# A minibinder for an Acidilobus PadR-like regulator

The target is a PadR-like family transcriptional regulator from Acidilobus.

Target sequence: MLDMKGGLLRGLATFMILAELAERPKCGYEIGKDISQKVGGKLPPGYVYVMLSMLEKKGLVESSPIGERKKEYRITEKGIDFLIEHEQHIDKVIALLREVEGVARSLRYSRLQKSGGLREGEPSQS

Starting binder: SKKEILIKILTILISGFTTTDKLLEKIENGDGDDDEEIAEKAHTTFITALKKASKLVDEYEEEQ

The predicted pose of the binder on its target:
Amino acid sequence: MLDMKGGLLRGLATFMILAELAERPKCGYEIGKDISQKVGGKLPPGYVYVMLSMLEKKGLVESSPIGERKKEYRITEKGIDFLIEHEQHIDKVIALLREVEGVARSLRYSRLQKSGGLREGEPSQS
Amino acid sequence: SKKEILIKILTILISGFTTTDKLLEKIENGDGDDDEEIAEKAHTTFITALKKASKLVDEYEEEQ
Repeated sequence: MLDMKGGLLRGLATFMILAELAERPKCGYEIGKDISQKVGGKLPPGYVYVMLSMLEKKGLVESSPIGERKKEYRITEKGIDFLIEHEQHIDKVIALLREVEGVARSLRYSRLQKSGGLREGEPSQS
Repeated sequence: SKKEILIKILTILISGFTTTDKLLEKIENGDGDDDEEIAEKAHTTFITALKKASKLVDEYEEEQ
């Protein structure tokens, strides 16, 4: 689990909310529940509703009443465009981070090989 | 150099993600005056960092 997950998971909330709504329209409770199930933890309910309000102001989602004081949210065309556009930025960054992890793993492994090796008959040098 | 570009990318991501996390933590703790404004700033900060990093990844891939 990434410990940068606090900032990364919270920063990704926009994308996760839009992705959930791209599947089908949902109320705020469903959005929070479905995201929490996917990430293995619970998102604060107020956080989801604040993010939905912000996304609606930006035109990325829209809402309609489905009962007393209950709203159904849906992704807009602008929201779909936003998701598609920024998915590639996420992919590029993830690919680079995976490359860095691979290099670090290789260097750690190489150091362990050198540290564990004995140099019989070789004096230390300056 | 490729190493310098990589360090710049990582610095941008760490700084942007850390700022985003602190802003959104204010919403959870109730420390902010306007949660929606804080959410907007956090969203913009994260997207800006992501876009800047993404562009630098292109430069990183082109570097010798």

All structures and shifts in binding described here are computational predictions, unconfirmed by experiment.

## 1. K51H/S54L

K51H/S54L is predicted to impair binding severely. In the starting binder's second helix, K51 rests against target H86, and S54 hydrogen-bonds to target H89. The mutant cannot be placed reliably on the target. Leucine's lack of a hydroxyl may contribute, but either change could be responsible. Both are dropped.

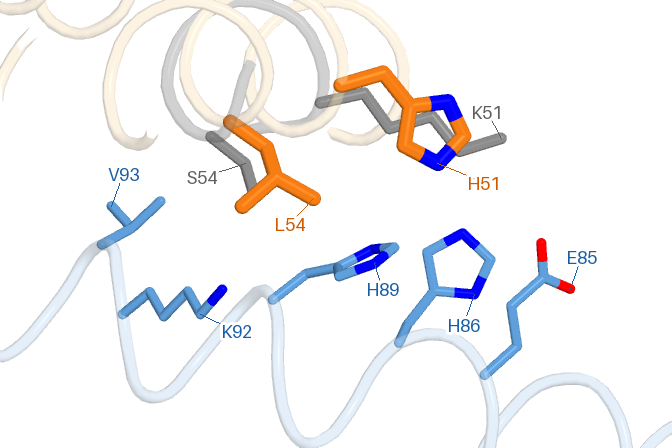
S54L and K51H near target H86 and H89, with old side chains gray, new ones orange and target residues blue. Throughout, dashed lines are the polar contacts of just the one model drawn; only those that persist from model to model count as bonds in the text.

## 2. L6N/T20Y

For L6N/T20Y, predicted binding is sharply down. In the first helix, binder L6 meets target L96 and V100, while binder T20 grazes target G7 and G11. No convincing complex forms, perhaps because asparagine suits a nonpolar patch poorly or tyrosine crowds the glycines. The starting design stays.

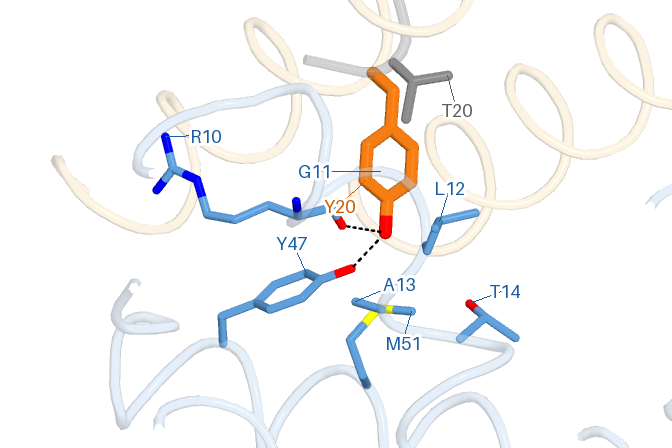
T20Y beside target R10, G11, T14 and Y47.

## 3. D35P

Carrying D35P, the modelled complex appears about as stable as the starting one. Proline, like aspartate, touches target V50 from the second helix, suggesting that the charge is dispensable. Binder L24, I27 and E28 gain contacts with target Y47 without evident benefit, and the change is not kept.

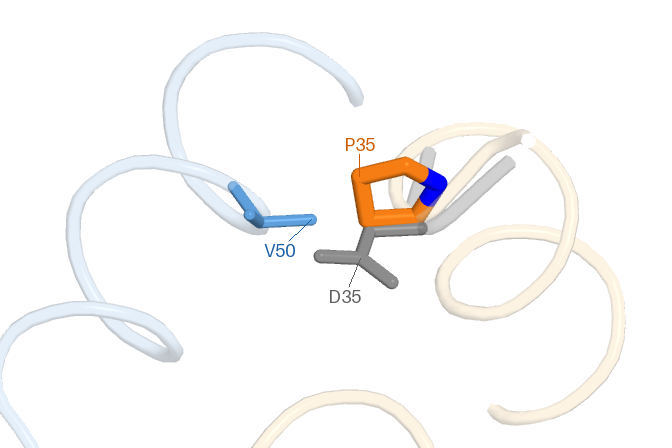
D35P next to target V50.

## 4. L24Q

Carrying L24Q, the binder is essentially unchanged in predicted binding. The first-helix leucine lies against target R10, Y47 and M51. Glutamine gives up M51 but hydrogen-bonds to Y47 and the backbone of R10, apparently an even trade of nonpolar for polar contact. Leucine is retained.

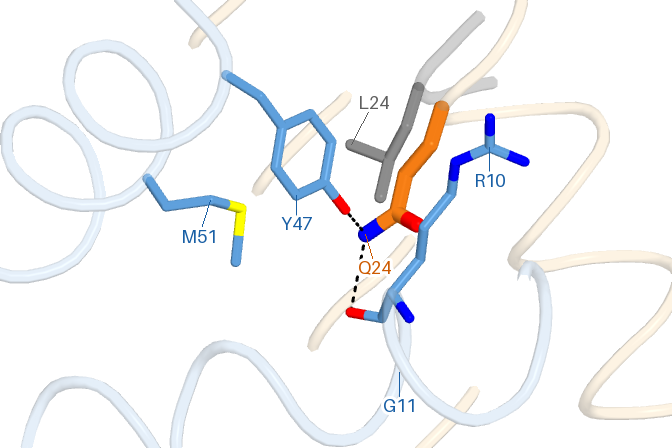
L24Q among target R10, Y47 and M51.

## 5. E25R

E25R is predicted to improve binding. The first-helix glutamate only brushes target R10, and arginine puts a like charge near it, so local contacts do not explain the gain. Elsewhere, binder L13 reaches target L97, while binder H43 loses its hydrogen bond to target T14. This mutant becomes the best design so far.

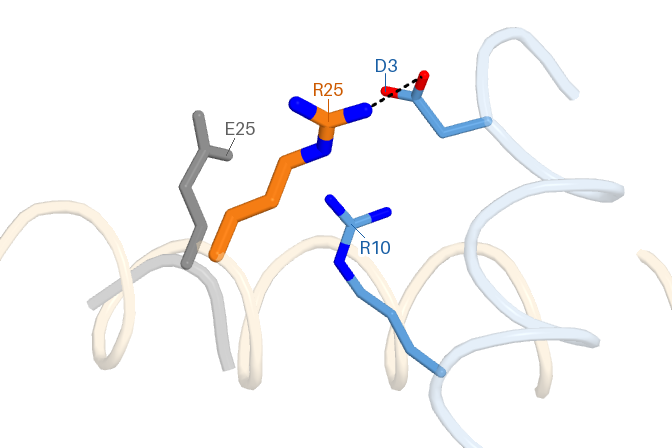
E25R near target D3 and R10.

## 6. I14P/R25P

The prediction for I14P/R25P is that binding is far down. Binder I14 normally touches target M4, and R25 lies near target R10, but the mutant has no dependable placement. Proline lacks the amide hydrogen a helix relies on, so these changes probably disrupt the first helix. Neither is kept.

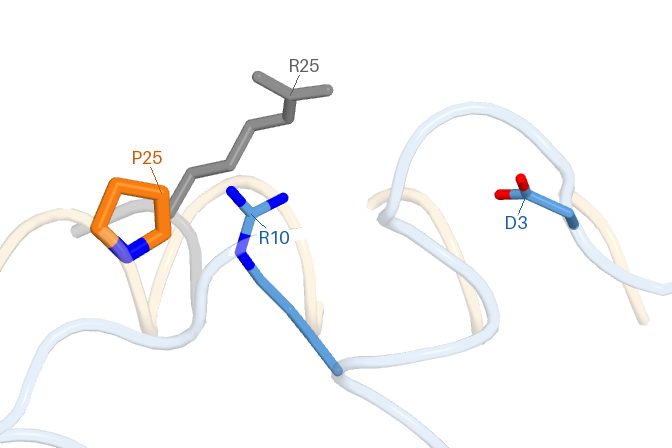
R25P with target D3 and R10.

## 7. F46S

With F46S, the modelled complex appears much less stable than that of the best design so far. The phenylalanine extends from the second helix onto target L8, G11, L12 and F15. Small, polar serine presumably leaves this hydrophobic site unfilled, and no clear binding arrangement remains. Phenylalanine stays.

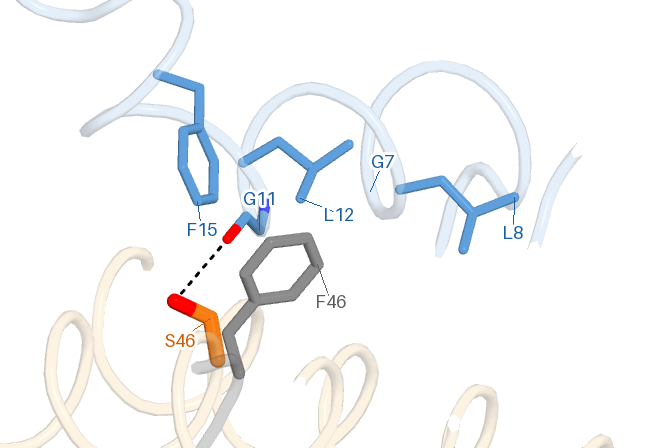
F46S facing target L8, G11, L12 and F15.

## 8. L13V/R25A

Carrying L13V/R25A, the binder is impaired in predicted binding. In the first helix, L13 reaches target V93 and L97, whereas the shorter valine meets target L96 instead. Alanine, replacing the arginine near target R10, makes no lasting contact. Either change may carry the cost, and both are discarded.

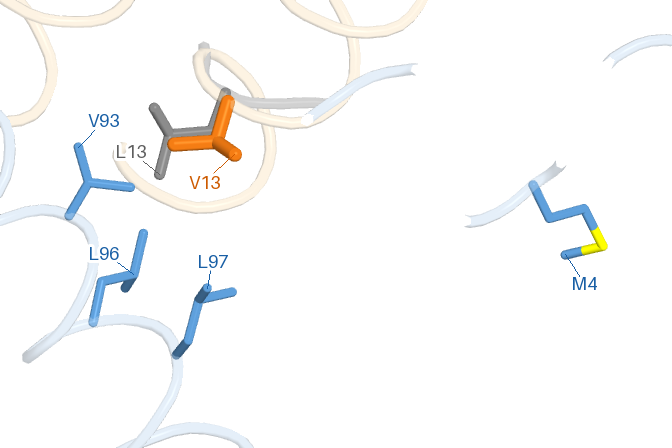
L13V beside target V93, L96 and L97.

## 9. T20Q

T20Q is expected to weaken binding greatly. Binder T20 lightly touches target G7 and G11, and with glutamine the complex becomes uncertain. Glycines let helices approach closely, so there may be little room for a longer side chain, which would also fit the earlier tyrosine mutant. Threonine remains.

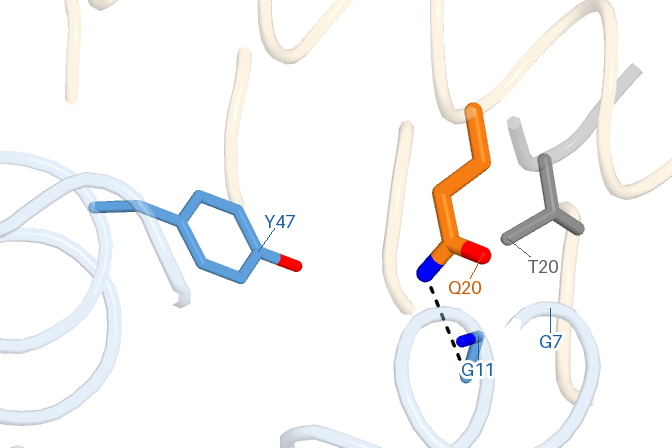
T20Q near target G7, G11 and Y47.

## 10. F17M

For F17M, computed binding is down. The first-helix ring covers target M4, G7 and L8, of which methionine keeps only L8. Binder F46 also loses touch with target L8. A flexible chain seems a poor substitute for a broad aromatic face, and the change is rejected.

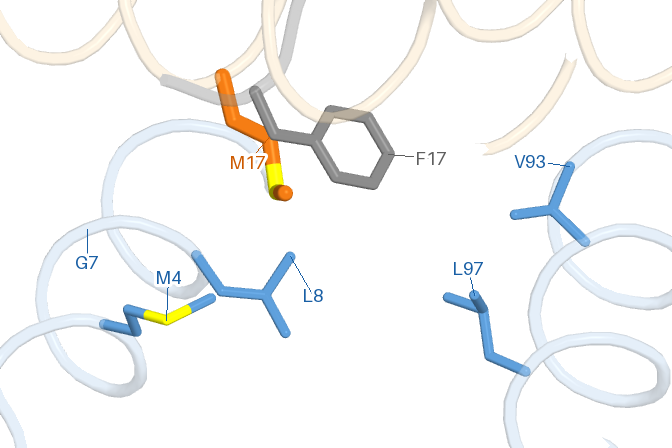
F17M against target M4, G7 and L8.

## 11. R25M/A39Q

Carrying R25M/A39Q, the complex is predicted to be far less stable. Binder R25 sits near target R10, and A39 tucks against target M51 and M54 from the second helix. The mutant finds no settled position. Glutamine may overfill the alanine's space, although its effect is not isolated. Neither change goes forward.

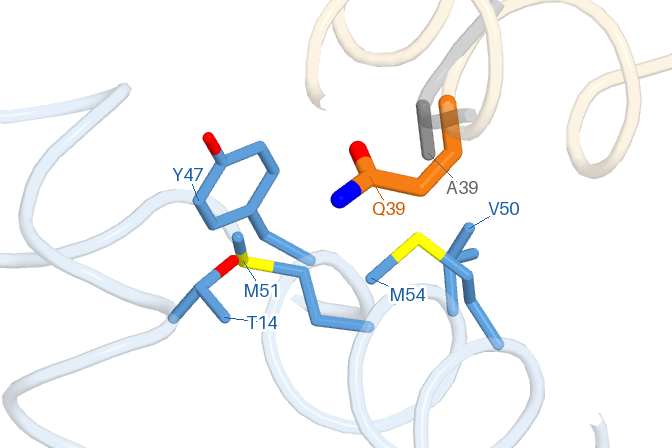
A39Q among target V50, M51 and M54.

## 12. A39K/F46L

With A39K/F46L, the binder is severely impaired in predicted binding, and its contacts cannot be assigned reliably. Lysine brings bulk and charge where alanine meets target M51 and M54, while leucine removes the ring lying on target L8, G11, L12 and F15. Either could spoil the fit, and both are dropped.

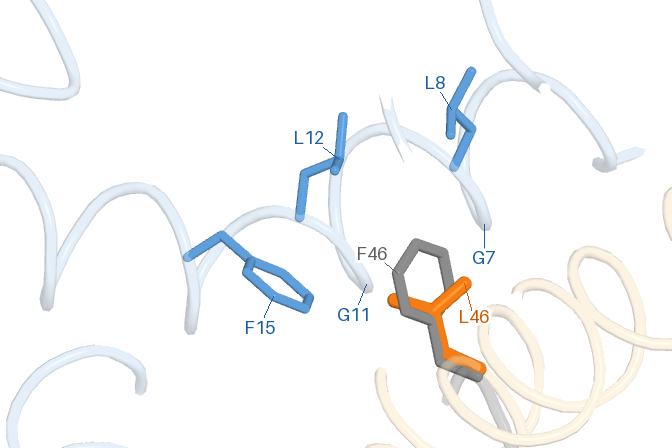
F46L, laid onto the earlier design's pose, near target L8, G11, L12 and F15.

## 13. L6A/D21N

L6A/D21N is predicted to impair binding greatly. Alanine loses binder L6's contact with target L96. Farther along the first helix, asparagine removes a like charge near target D3, but replaces the salt bridge to target R10 with a hydrogen bond. Lost packing, lost charge pairing or both may be responsible. The mutant is set aside.

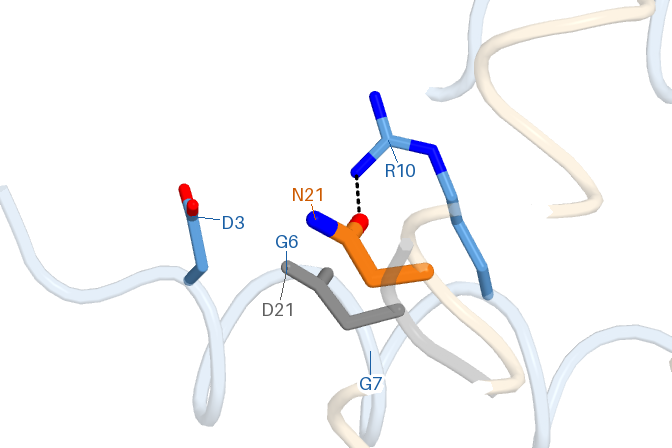
D21N with target D3, G6, G7 and R10.

## 14. E40S/L50I

For E40S/L50I, predicted binding is up. In the second helix, serine hydrogen-bonds to target K58 in place of glutamate's salt bridge. Isoleucine meets the same target residues as leucine: H89, I90 and V93. These contacts do not reveal why the pair helps, or which change matters. Both join E25R in the best design so far.

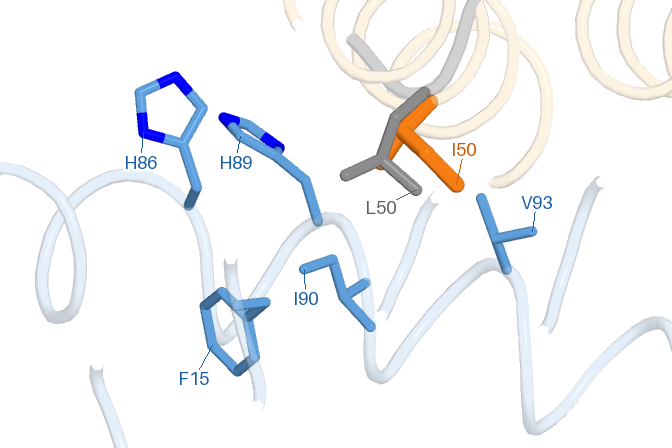
L50I against target H89, I90 and V93.

## 15. I14T/I27V

Carrying I14T/I27V, the modelled complex appears more stable than that of the best design so far. Both first-helix side chains shrink, yet threonine still touches target M4, and valine keeps target V50 while adding Y47. Binder A39 loses target M51. Smaller residues may let the helix settle differently, though neither can be credited alone. Both are carried forward.

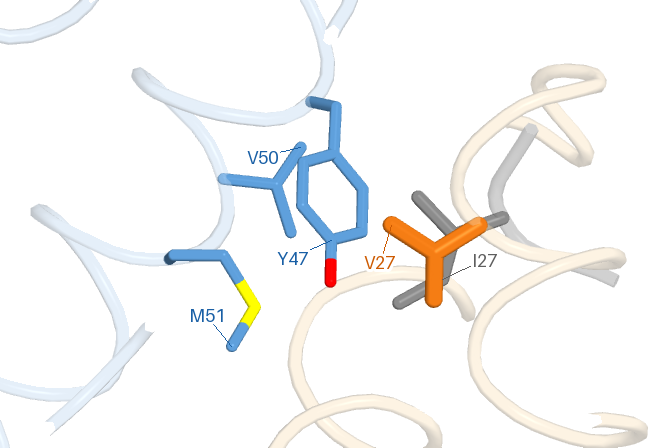
I27V beside target Y47, V50 and M51.

## 16. I47F/E61R

With I47F/E61R, the binder is improved in predicted binding. In the second helix, phenylalanine retains isoleucine's target partners, F15, F82 and H86, whose rings may favor an aromatic neighbor. Near the helix end, glutamate has no steady partner, whereas arginine forms a salt bridge with target E99. Either gain could offset the lost contacts of binder F46 with target F15 and binder K51 with target H86. Both changes are kept.

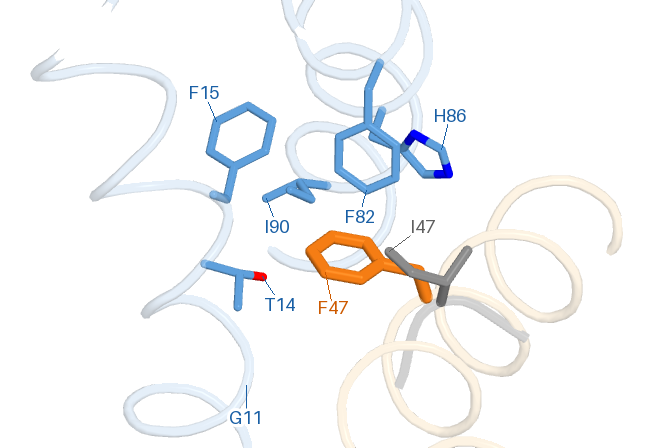
I47F among target F15, F82 and H86.

## 17. K51I

K51I is predicted to have essentially no effect on binding. The second-helix lysine forms a salt bridge with target E85 and touches target H89, while isoleucine lies against target H86 and H89. Added packing may compensate for the lost charge pair. Lysine stays.

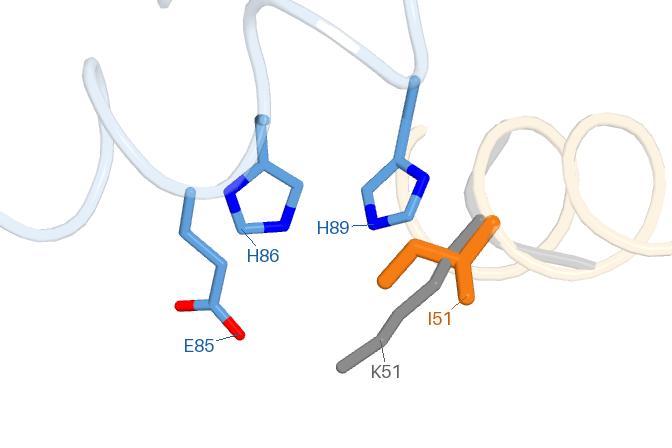
K51I near target E85, H86 and H89.

## What this target wants from a binder

The best design overall carries I14T/E25R/I27V/E40S/I47F/L50I/E61R and is predicted to bind far better than the start, with a confidently modelled interface.

Final binder: SKKEILIKILTILTSGFTTTDKLLRKVENGDGDDDEEIASKAHTTFFTAIKKASKLVDEYREEQ

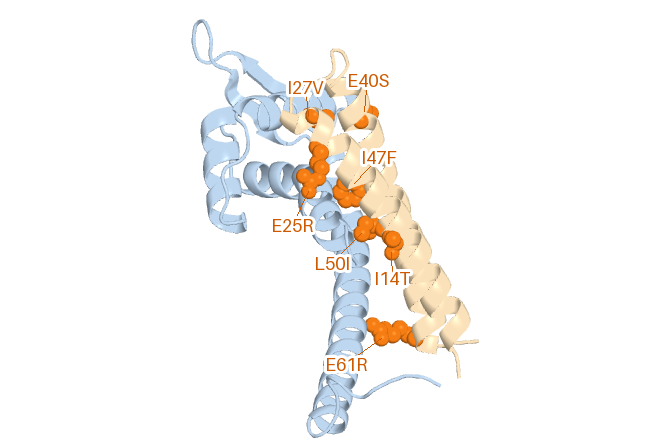
The final complex, with the target pale blue, the binder pale orange and side chains that differ from the start as orange spheres.

The predictions favor a pair of helices presenting a hydrophobic face with an aromatic center. The clearest cases are binder F46, against target L8, G11 and L12, and binder F17, against target M4, G7 and L8. Binder F47 meets the target's own rings, and aliphatic L6, L13 and I50 follow the target helix from H89 to L97, although the evidence for these comes from paired changes.

Around this core, the favored design pairs binder D21 and E28 with target R10, binder D58 with target K92, and binder R61 with target E99. Binder serines 40 and 54 hydrogen-bond to target K58 and H89, respectively. Arginine is favored over glutamate at binder position 25 for reasons the contacts leave unclear, while positions 24, 35 and 51 each tolerate a different chemistry.

The predictions argue against enlarging binder T20 or removing the rings at 17 and 46. Less directly, they also disfavor bulky replacements for binder A39, prolines within the first helix, and loss of binder L6's packing or D21's charge.